# Minibinder substitutions against ribosome-binding factor A

The target is ribosome-binding factor A from Myxococcaceae.

Target sequence: MSSSRHRRPRASSRRSGSSLFHSEAPSARHLRVQSTLSEELSLLFRGELSDPRLEGVALTSFELSPEGRIASIGYTLPHDADPADVKEGLSRAEGYLRSQLAQHLNLKRTPHLRFVLVGTAPRTEPEDAEGGDA

Starting minibinder: GLLERYRLPEVRDLGPNPDLARAFGGPNRFIQVLISEPLTERELRRLAREIARRARRRYGLPPSEIVFVQVFRDNRFIATYRIQ

All structures and outcomes here are computed predictions, not laboratory measurements.

## The binder's sheet and first helix

The first mutant, F72L on strand 3, underperforms the starting design in silico by a wide margin. The binder's Phe72 rests against the target's Ala121 and Pro122, whereas the leucine version cannot be placed on the target with confidence. Leucine is still hydrophobic, so the loss probably reflects its smaller size and lack of a flat ring, a good partner for proline. The starting design remains the template, the best design so far and the basis of the next mutant.

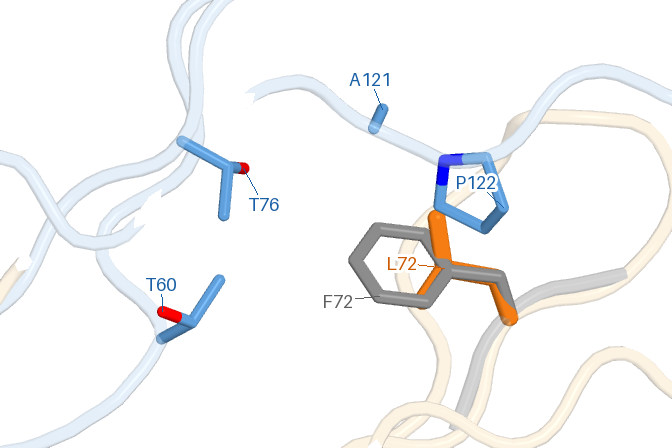
F72L laid onto the earlier design's pose, with the old side chain gray, the new one orange, and target residues Thr60, Thr76, Ala121 and Pro122 blue. Throughout, dashed lines are the polar contacts of just the one model drawn; the discussion ignores those that don't recur across predictions.

R82L, on strand 4, also underperforms badly. In the template, Arg82 forms a salt bridge with the target's Glu63. Leucine has neither the charge nor the reach to pair with that carboxylate, and the mutant yields no reliable binding geometry. The ion pair may help fix the binder's position across the target's strands.

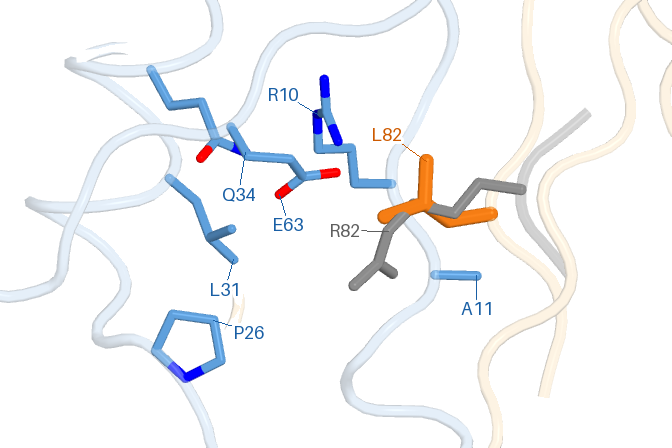
R82L, shown with target residues including Leu31, Gln34 and Glu63.

With A23Q in helix 1, the mutant performs on a par with the template. The binder's Ala23 lies against the target's Val116 and hydrogen-bonds through its backbone to target Ser72. Gln23 also bonds to Ser72 but leans on target Arg114 instead, while binder Leu20 loses its contact with target Val118. The gains and losses plausibly cancel, and alanine stays.

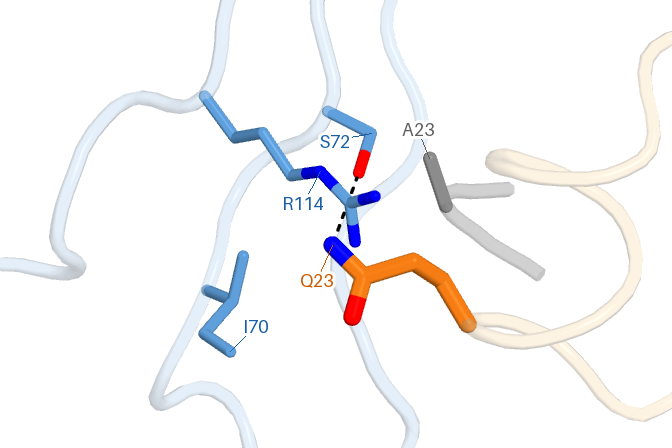
A23Q with the old binder laid onto the new pose, beside target Ile70, Ser72 and Arg114.

The strand 2 substitution Q32E leaves the mutant far underperforming the template. The binder's Gln32 hydrogen-bonds to the backbone of the target's Thr120; with glutamate, no trustworthy complex emerges. The side chains are nearly the same shape, but a carboxylate cannot donate a hydrogen bond and is costly to remove from water. Either difference could account for the result.

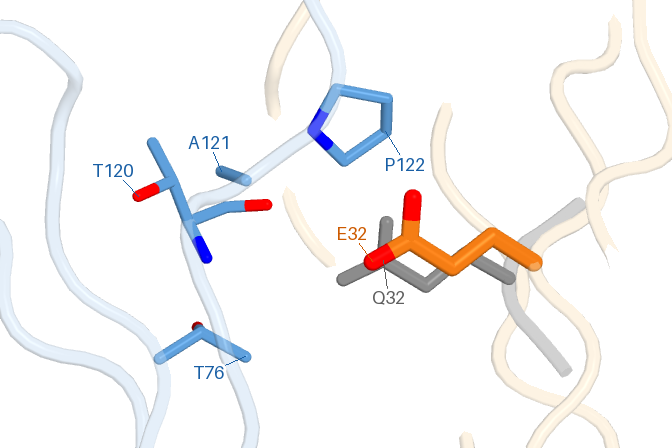
Q32E laid onto the earlier design's pose, with target Thr76, Thr120, Ala121 and Pro122.

## The aromatic positions of strand 3

F72W outperforms the template in silico. Like phenylalanine, the binder's Trp72 covers the target's Ala121 and Pro122, but it also reaches Ala58 and Thr76 on the target's strands. The binder shifts, and its Gln70 gains a hydrogen bond to Thr76. Meanwhile, binder Ala23 leaves target Val116, and binder Asn75 loses a bond to the backbone of target Thr124.

Leucine, phenylalanine and tryptophan thus rank in order of size, suggesting that this site rewards a broad ring spanning the target's strands and adjacent loop. The F72W mutant becomes the template.

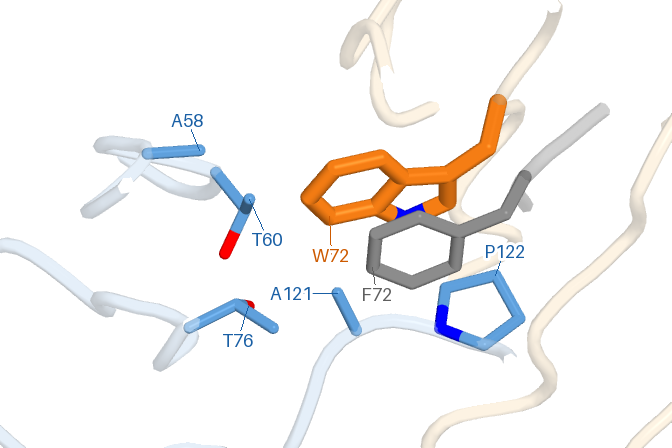
F72W among target residues Ala58, Thr60, Thr76, Ala121 and Pro122.

Making the same substitution farther along the strand, F68W, gives a mutant that outperforms this new template. Before the change, binder Phe68 only grazes the target's Glu63. Trp68 lies along target Ser61, Phe62 and Glu63, and the pose adjusts so that binder Thr80 settles against target Thr60. The larger indole appears to close a gap that phenylalanine leaves open. Both tryptophans are carried forward.

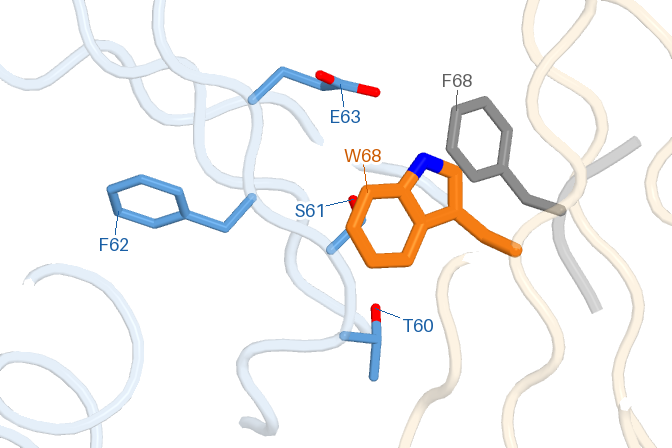
F68W alongside the target's Thr60, Ser61, Phe62 and Glu63.

## Around the target's Val118, Thr60 and Glu63

The double mutant F30L with Q32M, both on strand 2, underperforms severely. In the template, Phe30 sits against the target's Val118, while Gln32 bonds to the backbone of target Thr120 and contacts target Pro122. The mutant's placement is too uncertain to assign contacts. Leucine removes an aromatic face and methionine removes an amide, and their effects cannot be separated, although a need for the amide would agree with Q32E. Neither substitution is kept.

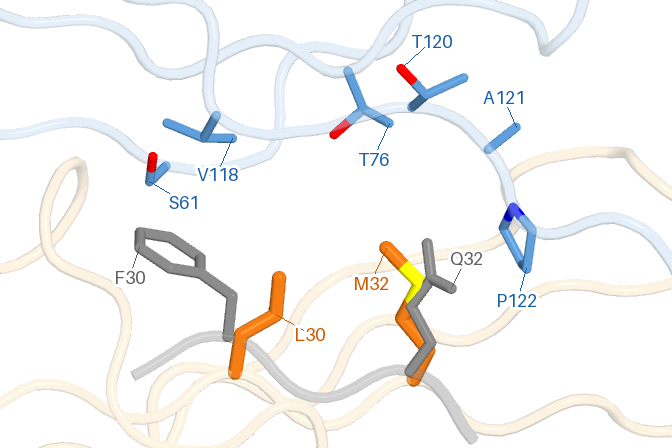
F30L and Q32M, with target residues including Val118, Thr120 and Pro122.

L14S, in the loop before helix 1, underperforms the template in silico. The binder's Leu14 makes only glancing contact with the target's Val118 here, and Ser14 has no persistent partner on the target. Even light hydrophobic cover at the edge of this valine may be useful, and a small polar side chain would not supply it. Leucine is retained.

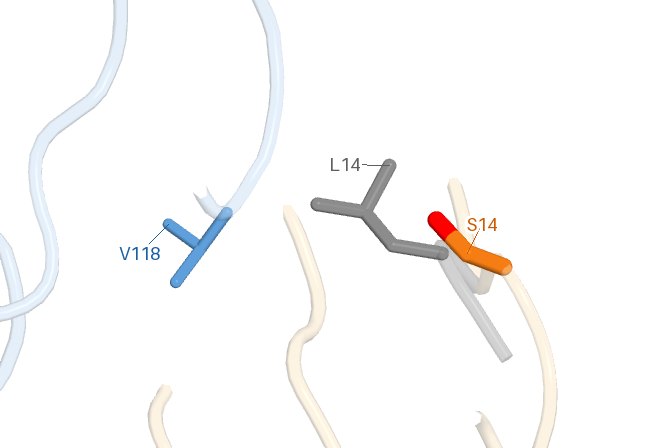
L14S and the target's Val118.

On strand 4, T80L underperforms by a large margin. The binder's Thr80 nestles against the target's Thr60 and hydrogen-bonds to its backbone. Leu80, which has no hydroxyl, contacts target Val118 instead in a displaced pose. Binder Trp68 comes away from target Ser61 and Phe62, and binder Gln70 trades its bond to Thr60 for one to the Val118 backbone. The small polar threonine seems to hold an alignment on which its neighbours depend.

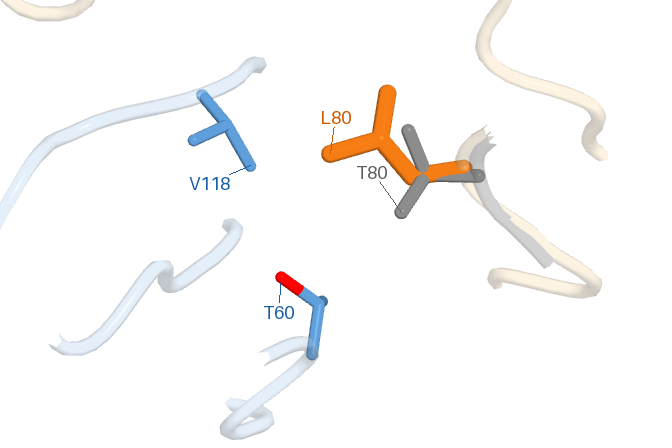
T80L with the old binder laid onto the new pose, showing target Thr60 and Val118.

The I66N mutant comes out about level with the template. Ile66, on the binder's strand 3, only brushes the target's Glu63, and Asn66 makes no lasting contact. Tolerance of a change from hydrophobic to polar suggests that this position contributes little to the interface. The template keeps isoleucine.

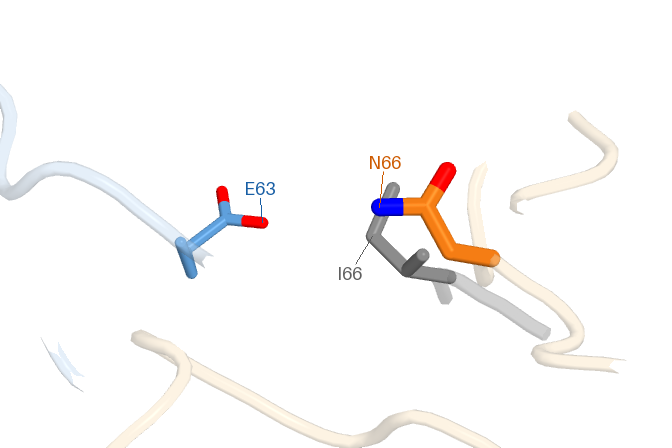
I66N and the target's Glu63.

Shortening a strand 3 side chain with Q70N produces a mutant that greatly underperforms. The binder's Gln70 lies against the target's Thr60 and hydrogen-bonds to it, whereas Asn70 merely skims target Thr60, Thr76 and Val118. As the pose moves, binder Gln32 and Thr80 lose their bonds to the target backbone at Thr120 and Thr60, and binder Trp68 leaves target Phe62. The amide is unchanged, so insufficient reach is the likely problem.

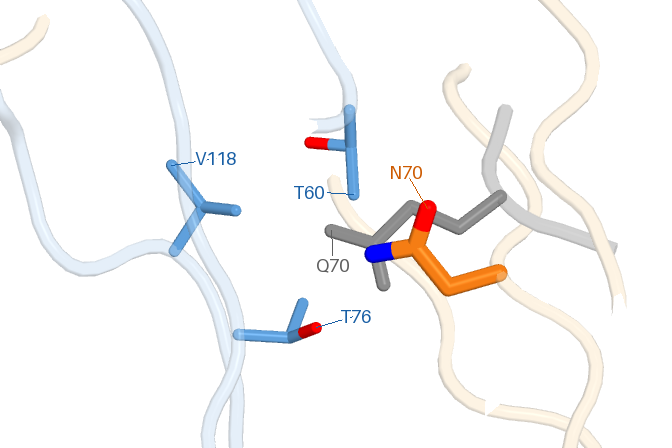
Q70N with target residues Thr60, Thr76 and Val118.

## Strand 1, the rest of the sheet and helix 1

Together, E10R on strand 1 and Q70H on strand 3 far outperform the template in silico. The binder's Glu10 has no stable target partner, and Arg10 only flanks the target's Arg123, Thr124 and Glu125. Where binder Gln70 engages target Thr60, His70 hydrogen-bonds to the Thr60 backbone and to target Ser61, and fits against Thr60 and target Val118. The backbone of binder Ala23 gains a bond to target Arg114, although binder Trp68 and Thr80 lose their packing against target Phe62 and Thr60, respectively.

Histidine combines polar nitrogens with a flat ring, which plausibly suits this mixed polar and hydrophobic surface. Replacing Glu10 might also ease repulsion from target Glu125. Neither substitution is tested alone, so the credit belongs to the pair, and both enter the template.

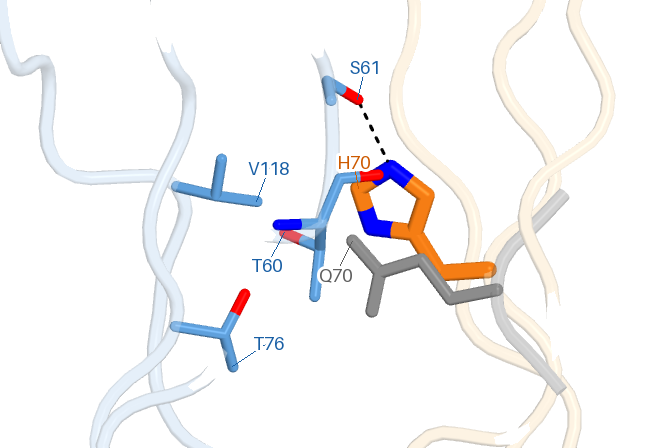
Q70H among the target's Thr60, Ser61, Thr76 and Val118.

Combining R10K on strand 1 with L20K in helix 1 makes the mutant underperform heavily. The binder's Leu20 covers the target's Val116 and Val118, and its Arg10 lightly touches the target's loop, but neither lysine holds a contact. In the altered pose, binder Ala23 parts from target Arg114 and Val116, and binder Gln32 loses its bond to target Thr120. A charge facing valines is a plausible cause, though this mutant alone cannot apportion the loss.

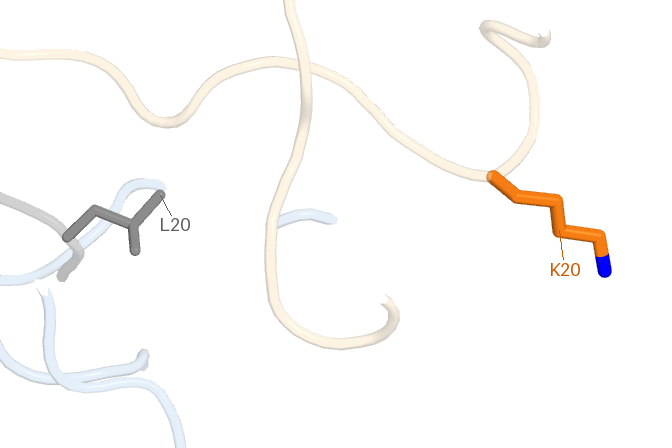
L20K with the old binder laid onto the new pose and no target residue near enough to draw.

R82L, now made in the current template, again underperforms by a wide margin. The salt bridge from binder Arg82 to target Glu63 is removed, and once more no dependable pose is found. The substitutions adopted since the earlier attempt apparently cannot make up for this strand 4 arginine.

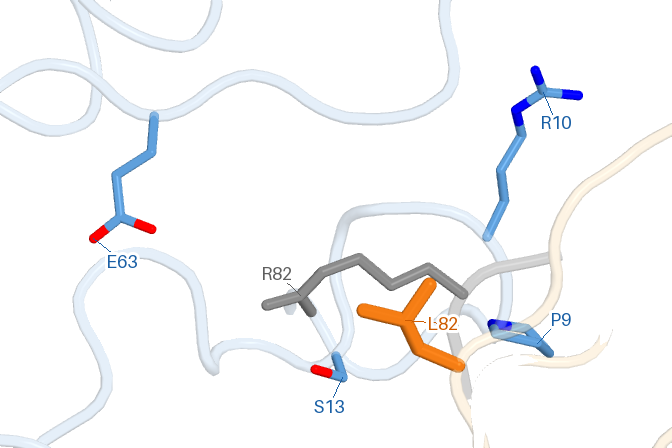
R82L, shown with the target's Pro9, Arg10, Ser13 and Glu63.

R10K on its own roughly matches the template in silico. The binder's Lys10 forms a salt bridge with the target's Glu125, where arginine makes only passing contact with the loop. The new ion pair brings no clear benefit, perhaps because water competes for charges at the interface edge. Arginine stays. This result also points to L20K as the likely source of the loss in the R10K and L20K double mutant.

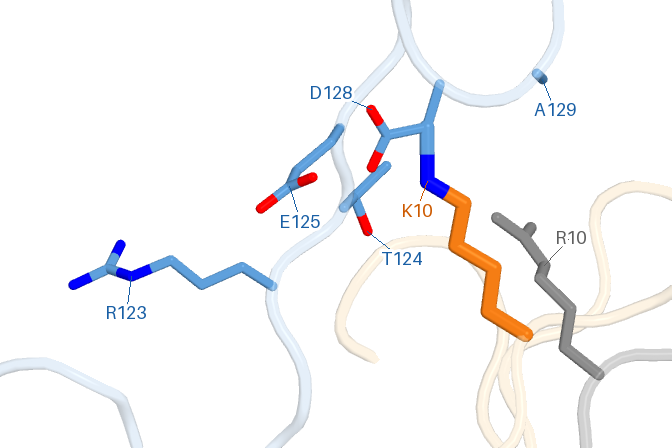
R10K with target residues Arg123, Thr124, Glu125, Asp128 and Ala129.

In helix 1, F24M strongly underperforms the template. The binder's Phe24 spans the target's Ser61, Glu63 and Ser72, of which Met24 retains only Glu63. Nearby, binder Leu20 loses target Val118, and binder Ala23 loses target Arg114 and Val116. A new contact between binder Gln32 and target Pro122 does not compensate. The rigid ring probably seats the helix in a way that flexible methionine cannot, and phenylalanine is retained.

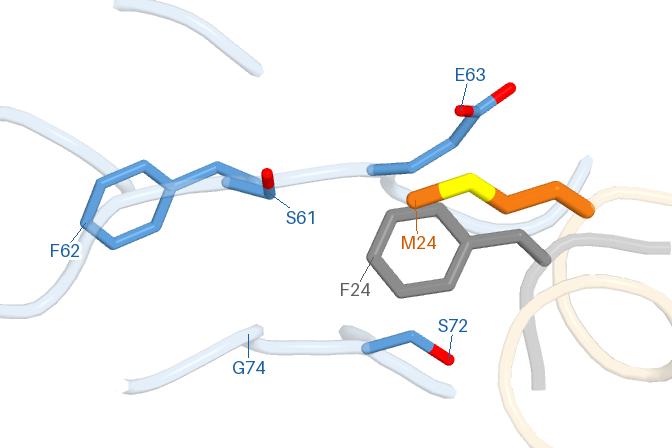
F24M beside target Ser61, Phe62, Glu63, Ser72 and Gly74.

## The whole interface

The best design overall carries E10R, F68W, Q70H and F72W. It far outperforms the starting design in silico, and its interface is predicted with confidence.

Final minibinder: GLLERYRLPRVRDLGPNPDLARAFGGPNRFIQVLISEPLTERELRRLAREIARRARRRYGLPPSEIVWVHVWRDNRFIATYRIQ

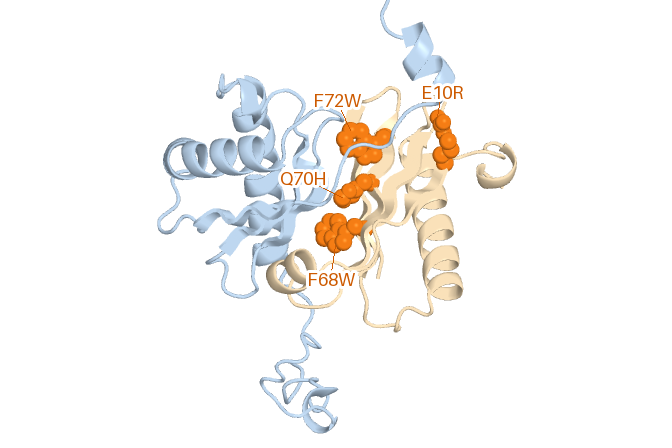
The final complex, with the target pale blue, the binder pale orange and the side chains that differ from the start as orange spheres.

Against this target, the predictions favor broad aromatic side chains laid over the strands and adjoining loop. Tryptophan is preferred at binder position 72, covering target Ala58, Thr76, Ala121 and Pro122, and at binder position 68, beside target Ser61. Binder Phe24 appears to seat helix 1. The target's Val116 and Val118 seem to call for hydrophobic cover, supplied by binder Leu14, Leu20, Ala23 and Phe30, although position 23 tolerates glutamine and Phe30 is never changed alone.

The predictions also favor specific polar partners on the binder: Arg82 for target Glu63, Thr80 for the backbone of target Thr60, and Gln32 for the backbone of target Thr120. Binder position 70 appears to need a hydrogen-bonding side chain that reaches Thr60, and the best result comes with histidine there together with Arg10, for which lysine serves about equally well.

The changes to avoid, on these predictions, are replacing interface rings with aliphatic side chains, shortening position 70 to asparagine, exchanging Thr80 or Arg82 for leucine, putting an acid at position 32, and placing serine at position 14 or lysine at position 20, opposite the target's valines.